Substitutions in a minibinder designed against a Pseudomonadota ester cyclase

Target ester cyclase: MSVNLSEIYRNYIACLNRQDWPNLGRFVDEDVHYNGAYVGLSGYRNMLAGDFLAIPDLRFDISLLICQPPHVASRLQFDCTPKGMLFGMPVNGRRVQFSENVFYEFRDARIRSVWSIIDKAAIAAQL

Starting binder, 63 residues: SLYEKLVSKYLKEMPKPKTKLQKIAEELFLKEVKEIKEEGLPDEEMEEKLQQLAIQFMQFLRN

Predicted structure:
């Protein structure tokens, strides 16, 4: 019996968009890895919270979703206004649109590993 | 068409996926190239978007 990862993932994204950090552990494993490096739930939460501080209008929008347990592949679309630097680029209050292609491995219905690819060329072209 | 030529080129250049994760990544790539075609962009803009997308996925598939 497969787990409904599509619904779990959509609830995870909704949790991010609400900035519901106390409940992040419902969706993210305590030992989560990001781009091959251990960050843990605490580190992952701090990274995301920092993103919302740097980008107050940040919103995660799922534009494509593929779920094949234990994996999810997602394209996330962003339309936001970073206050300063974003991925080493001086966006400095410009409104930018870009995408992220992100791949997940789940364990026990929680995210164990995340691999993220940002379309940095799209951001650079808007500066 | 330029679209078909570029997609065929990039699929040939990409490593063949071996793991379940790599296979789902290739599936996402294919959905994204289809969306780029449907945008109806001028050829130069379409080519640039396809190239950047292919670079991103080649980097991921090589891990």

The site lay mainly on target strands, where nonpolar L64, I66, A73, F103, W115 and I117 mixed with polar Q68, H71, R75 and N101, beside D119 in a loop. The binder met it with helix 2 (L21, I24, A25, E27, L28, K31, E32, E35) and helix 3 (Q52, Q56, F57, F60). All structures and binding effects were computed rather than measured, and may be mistaken. Each round was compared with the parent, the best design up to that point.

In round 1, E27K, K31A, E35Q and Q52E were strongly disfavored by the calculation. Binder positions 27 and 31 both left target I66, and position 27 lost its hydrogen bond to target Q68. The new E52 lay near target D119, suggesting repulsion between the acids, although no substitution was isolated.

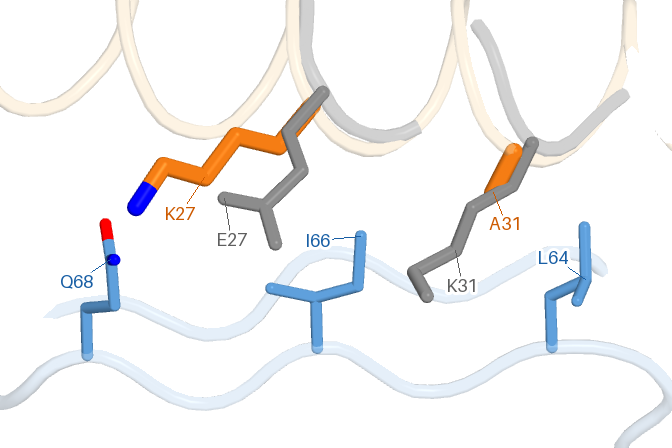
E27K and K31A beside target L64, I66 and Q68, with old side chains gray, new ones orange and target residues blue. The close-ups each come from a single predicted structure, whose polar contacts are dashed; the description keeps to bonds found in a majority of the models.

Round 2 combined I24A, E35L, F57L and F60L, which the calculation strongly disfavored. The variant could not be placed reliably. In the parent, I24 lay against five target residues, including I66 and A73, and both phenylalanines met target F103, so smaller side chains may have left these surfaces poorly covered.

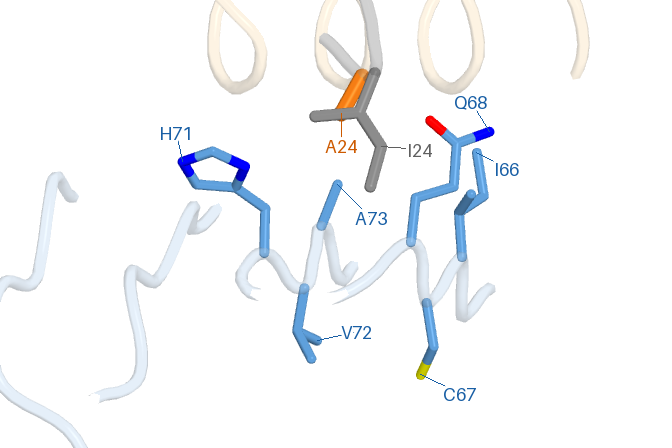
I24A, overlaid on the parent's pose, near target I66, Q68, H71 and A73.

Q59D, the only substitution in round 3, was disfavored. Neither side chain at this helix 3 position made lasting contact with the target. Binder K31 gained a contact with target L64, but the contacts did not explain the result.

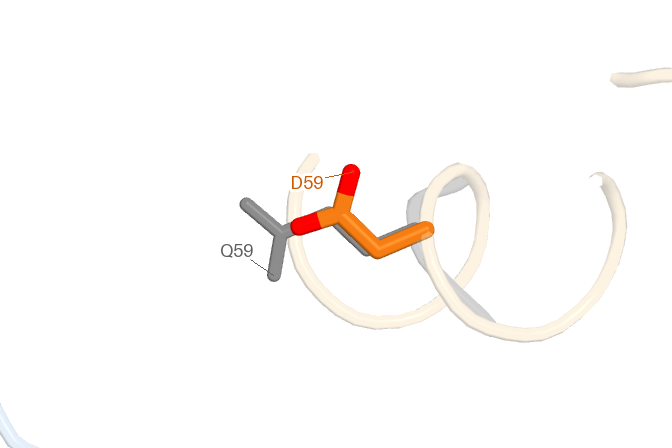
Q59D, with no target residue close enough to be drawn.

Round 4 introduced I24Y, L28H, E35L and Q56V and was strongly disfavored. No dependable binding arrangement emerged. Possible costs included placing polar histidine where leucine had met target L64, I66 and F103, and losing the amide with which binder Q56 had hydrogen-bonded to target N101 and D119.

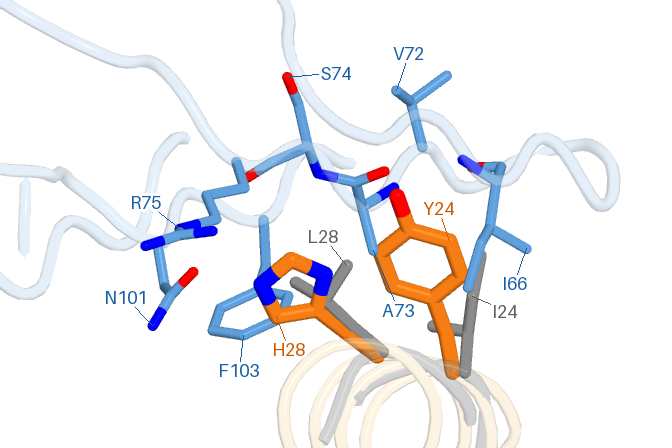
L28H and I24Y, overlaid on the parent's pose, near target I66, A73, N101 and F103.

In round 5, L28Y alone was strongly disfavored by the calculation. The leucine had occupied the middle of the site, against target L64, I66, A73, N101 and F103, whereas tyrosine left the binder's placement uncertain. Its bulk and hydroxyl group probably suited this largely nonpolar patch poorly.

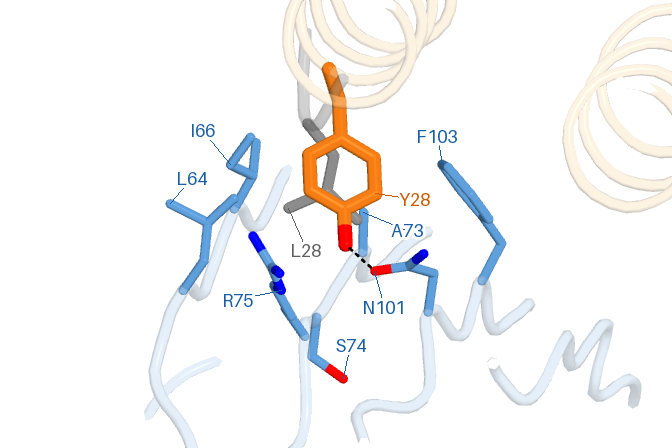
L28Y among target L64, I66, A73, N101 and F103.

K20I, L21K, I24A and K31R followed in round 6 and were heavily disfavored. The model was too uncertain to assign new contacts. Putting a charge where binder L21 had rested on target H71 and W115, while shortening I24, may have undermined packing at this end of helix 2.

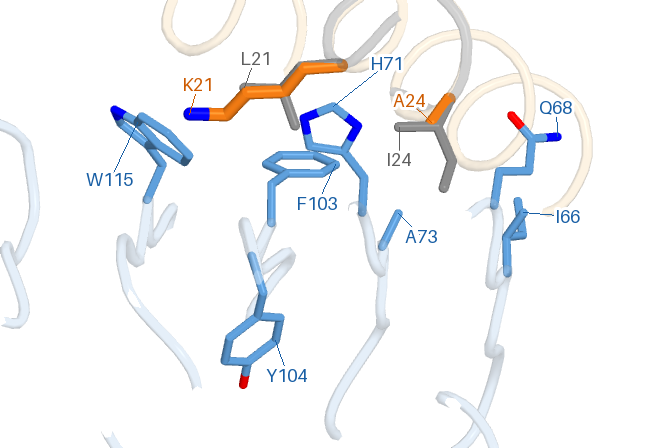
I24A and L21K, overlaid on the parent's pose, near target I66, H71 and W115.

For L21K, E32K, I55S and F60I in round 7, the calculation was strongly unfavorable. It found no reliable complex. Lysine at binder position 32 would be expected to repel target R75, formerly a salt-bridge partner, while F60I removed a ring from target F103, W115 and I117. The individual effects could not be separated.

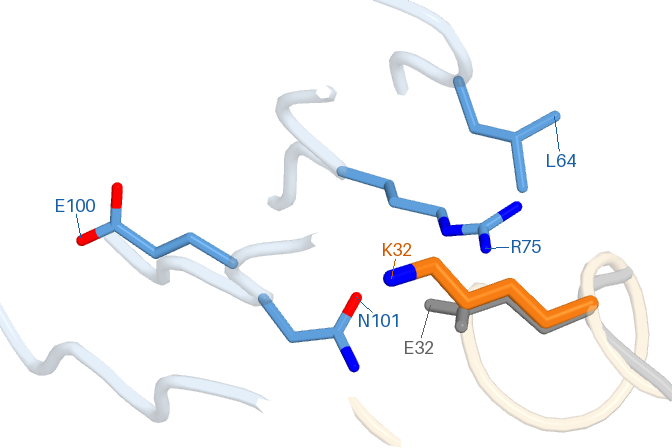
E32K, overlaid on the parent's pose, near target L64, R75 and N101.

Round 8 made the single substitution E32V, which was favored and entered the parent. Glutamate had touched target L64, formed a salt bridge with R75 and hydrogen-bonded to N101; valine simply rested against R75. Those polar bonds may not have repaid the cost of partly removing a charged group from water.

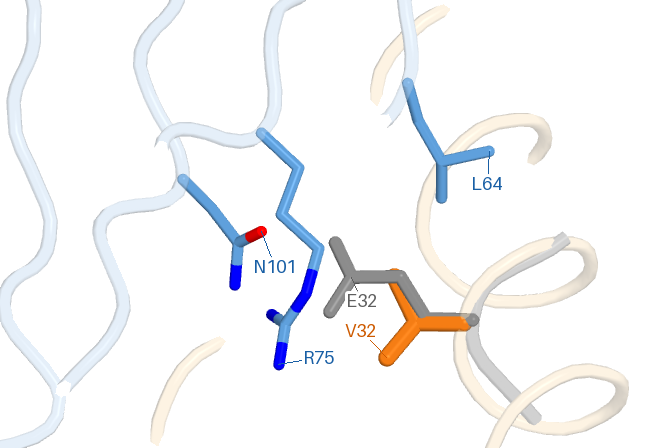
E32V beside target L64, R75 and N101.

The calculation disfavored L28F in round 9. The ring kept the leucine's partners and also reached target S74 and R75, but binder I24 lost contact with target A73. The added bulk may have disturbed the neighboring helical turn.

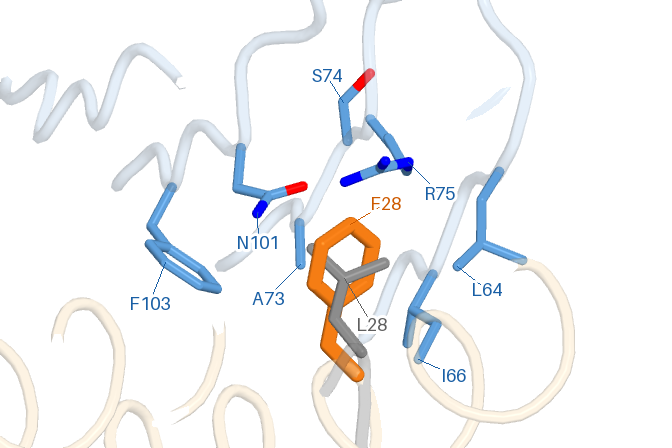
L28F among target I66, A73, S74, R75 and F103.

In round 10, I24L, E27K, L28F and Q52N were favored together, and all four were carried forward. Binder F28 again reached target S74 and R75, but this time L24 held on to target A73, suggesting that leucine accommodated the ring better than isoleucine. Binder K27 preserved the hydrogen bond to target Q68, N52 only grazed target A121, and E35 gained a hydrogen bond to target Q77. No single substitution could be credited.

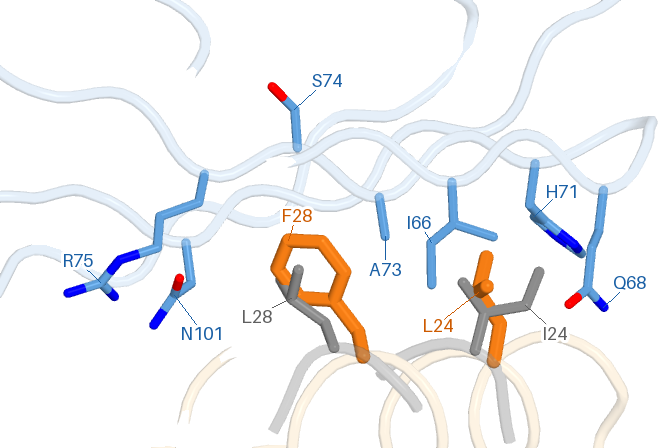
L28F and I24L near target I66, H71, A73, S74 and R75.

Round 11, comprising K20E, K27R, F28W and E35K, was strongly disfavored. Binder W28 added contact with target L65 and a hydrogen bond to N101, but may have been too large. Binder R27 lost target I66, and E20 only brushed the surface. E35K removed a salt bridge to target R75 and hydrogen bonds to S63 and Q77, another plausible cost.

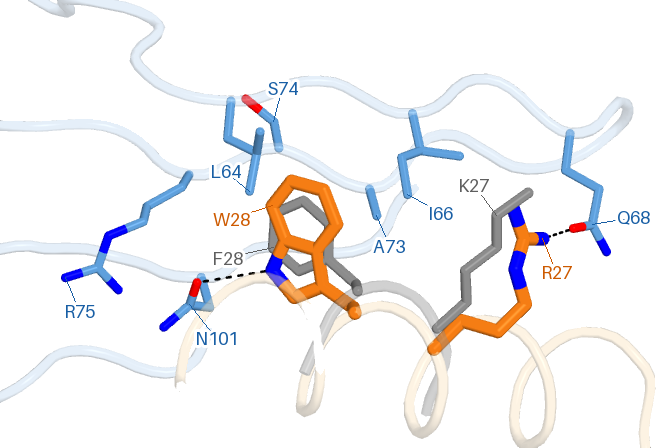
F28W and K27R near target I66, Q68, R75 and N101.

With K31A alone in round 12, the calculation was essentially indifferent. Lysine had lain against target I66, while alanine scarcely reached I66 or L64, and binder Q56 gained a hydrogen bond to target N101. The lysine appeared dispensable, but the parent was retained.

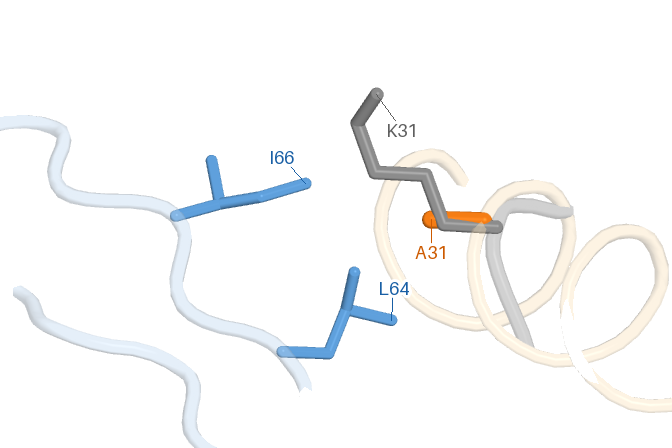
K31A beside target L64 and I66.

Round 13 joined K31A with E35Q, L41I and Q51K and was about neutral, leaving the parent unchanged. Binder Q35 hydrogen-bonded to target S63 and R75, perhaps compensating for the lost salt bridge, and A31 touched target L64. Binder positions 41, in a loop, and 51, in helix 3, had no stable target contact before or after.

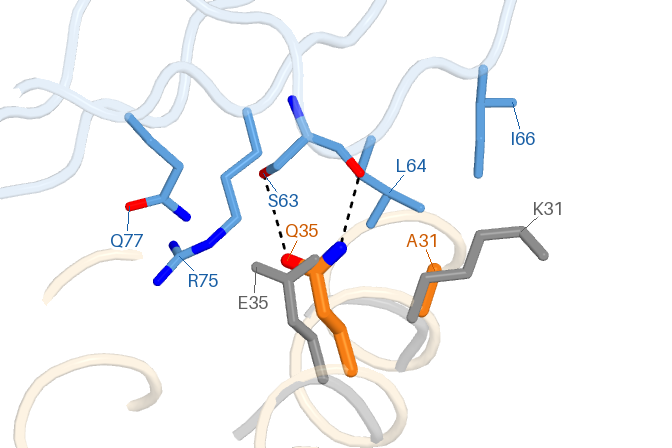
E35Q and K31A near target S63, L64, R75 and Q77.

A25L, F28W, Q56A and F57W were strongly disfavored by the calculation in round 14. No trustworthy placement was found. Binder positions 25, 28 and 57 had all touched target F103, so enlarging them together may have overcrowded it. Q56A also shortened a side chain that had met target I117.

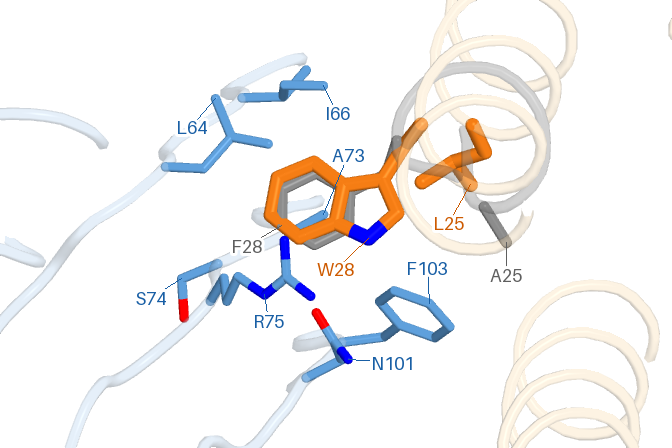
F28W and A25L near target A73, N101 and F103.

Round 15 introduced K31Y, V32Q, E47K and F57L, a set that was favored and gave the new parent. Binder Q32 hydrogen-bonded to target R75 and N101 and touched L64, onto which binder Y31 also shifted from target I66. Binder L57 gave up target N101 and F103, but F29 took over both, possibly making the smaller residue tolerable. Binder N52 gained a hydrogen bond to target D119, while position 47 stayed out of the interface.

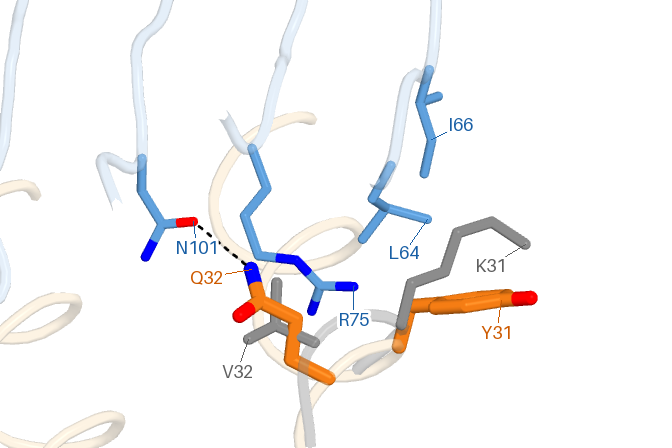
V32Q and K31Y near target L64, I66, R75 and N101.

In round 16, the reversion Q32V was disfavored. Valine kept contact with target R75 but lost L64 and both hydrogen bonds, and binder F29 lost target N101. Together with round 8, this suggested that glutamine supplied useful polar bonds without the cost of glutamate's charge.

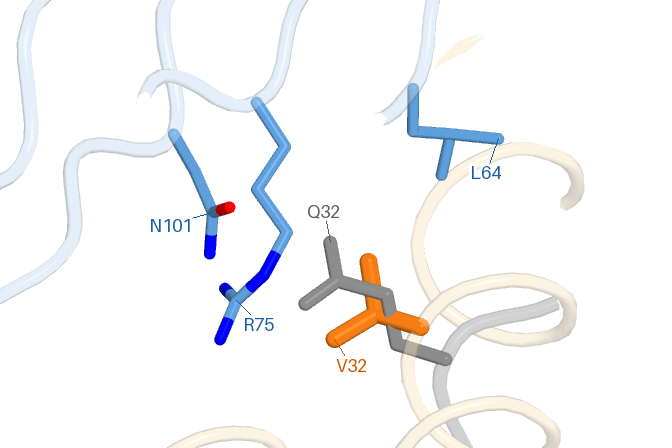
Q32V beside target L64, R75 and N101.

The best design was that of round 15, which the calculation strongly favored over the start and modelled with a confident interface. It carried I24L, E27K, L28F, K31Y, E32Q, E47K, Q52N and F57L.

Final binder: SLYEKLVSKYLKEMPKPKTKLQKLAEKFFLYQVKEIKEEGLPDEEMKEKLQNLAIQLMQFLRN

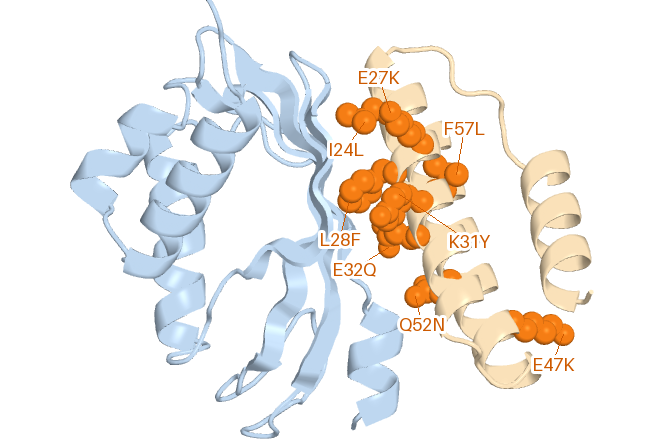
The final complex, with the target pale blue, the binder pale orange and side chains that differ from the start as orange spheres.

Against this target, the predictions favored a closely fitted nonpolar center: binder L24 and F28 over target I66 and A73, binder A25, F29 and F60 around target F103, and binder L21 and F60 on target W115. F28 was favored only in a combination that included L24. Around this center, the clearest preference was for neutral, hydrogen-bonding glutamine at binder position 32, facing target R75 and N101. Binder K27, E35, N52 and Q56 supplied polar partners for target Q68, R75, D119 and N101, respectively, while position 31 was tolerant.

The predictions argued against tyrosine at binder position 28 and aspartate at 59. Less directly, because the evidence came from combined substitutions, they also argued against tryptophan or histidine at 28, alanine at 24, smaller side chains at 60, lysine at 21, 32 or 35, and an acid at 52 beside target D119.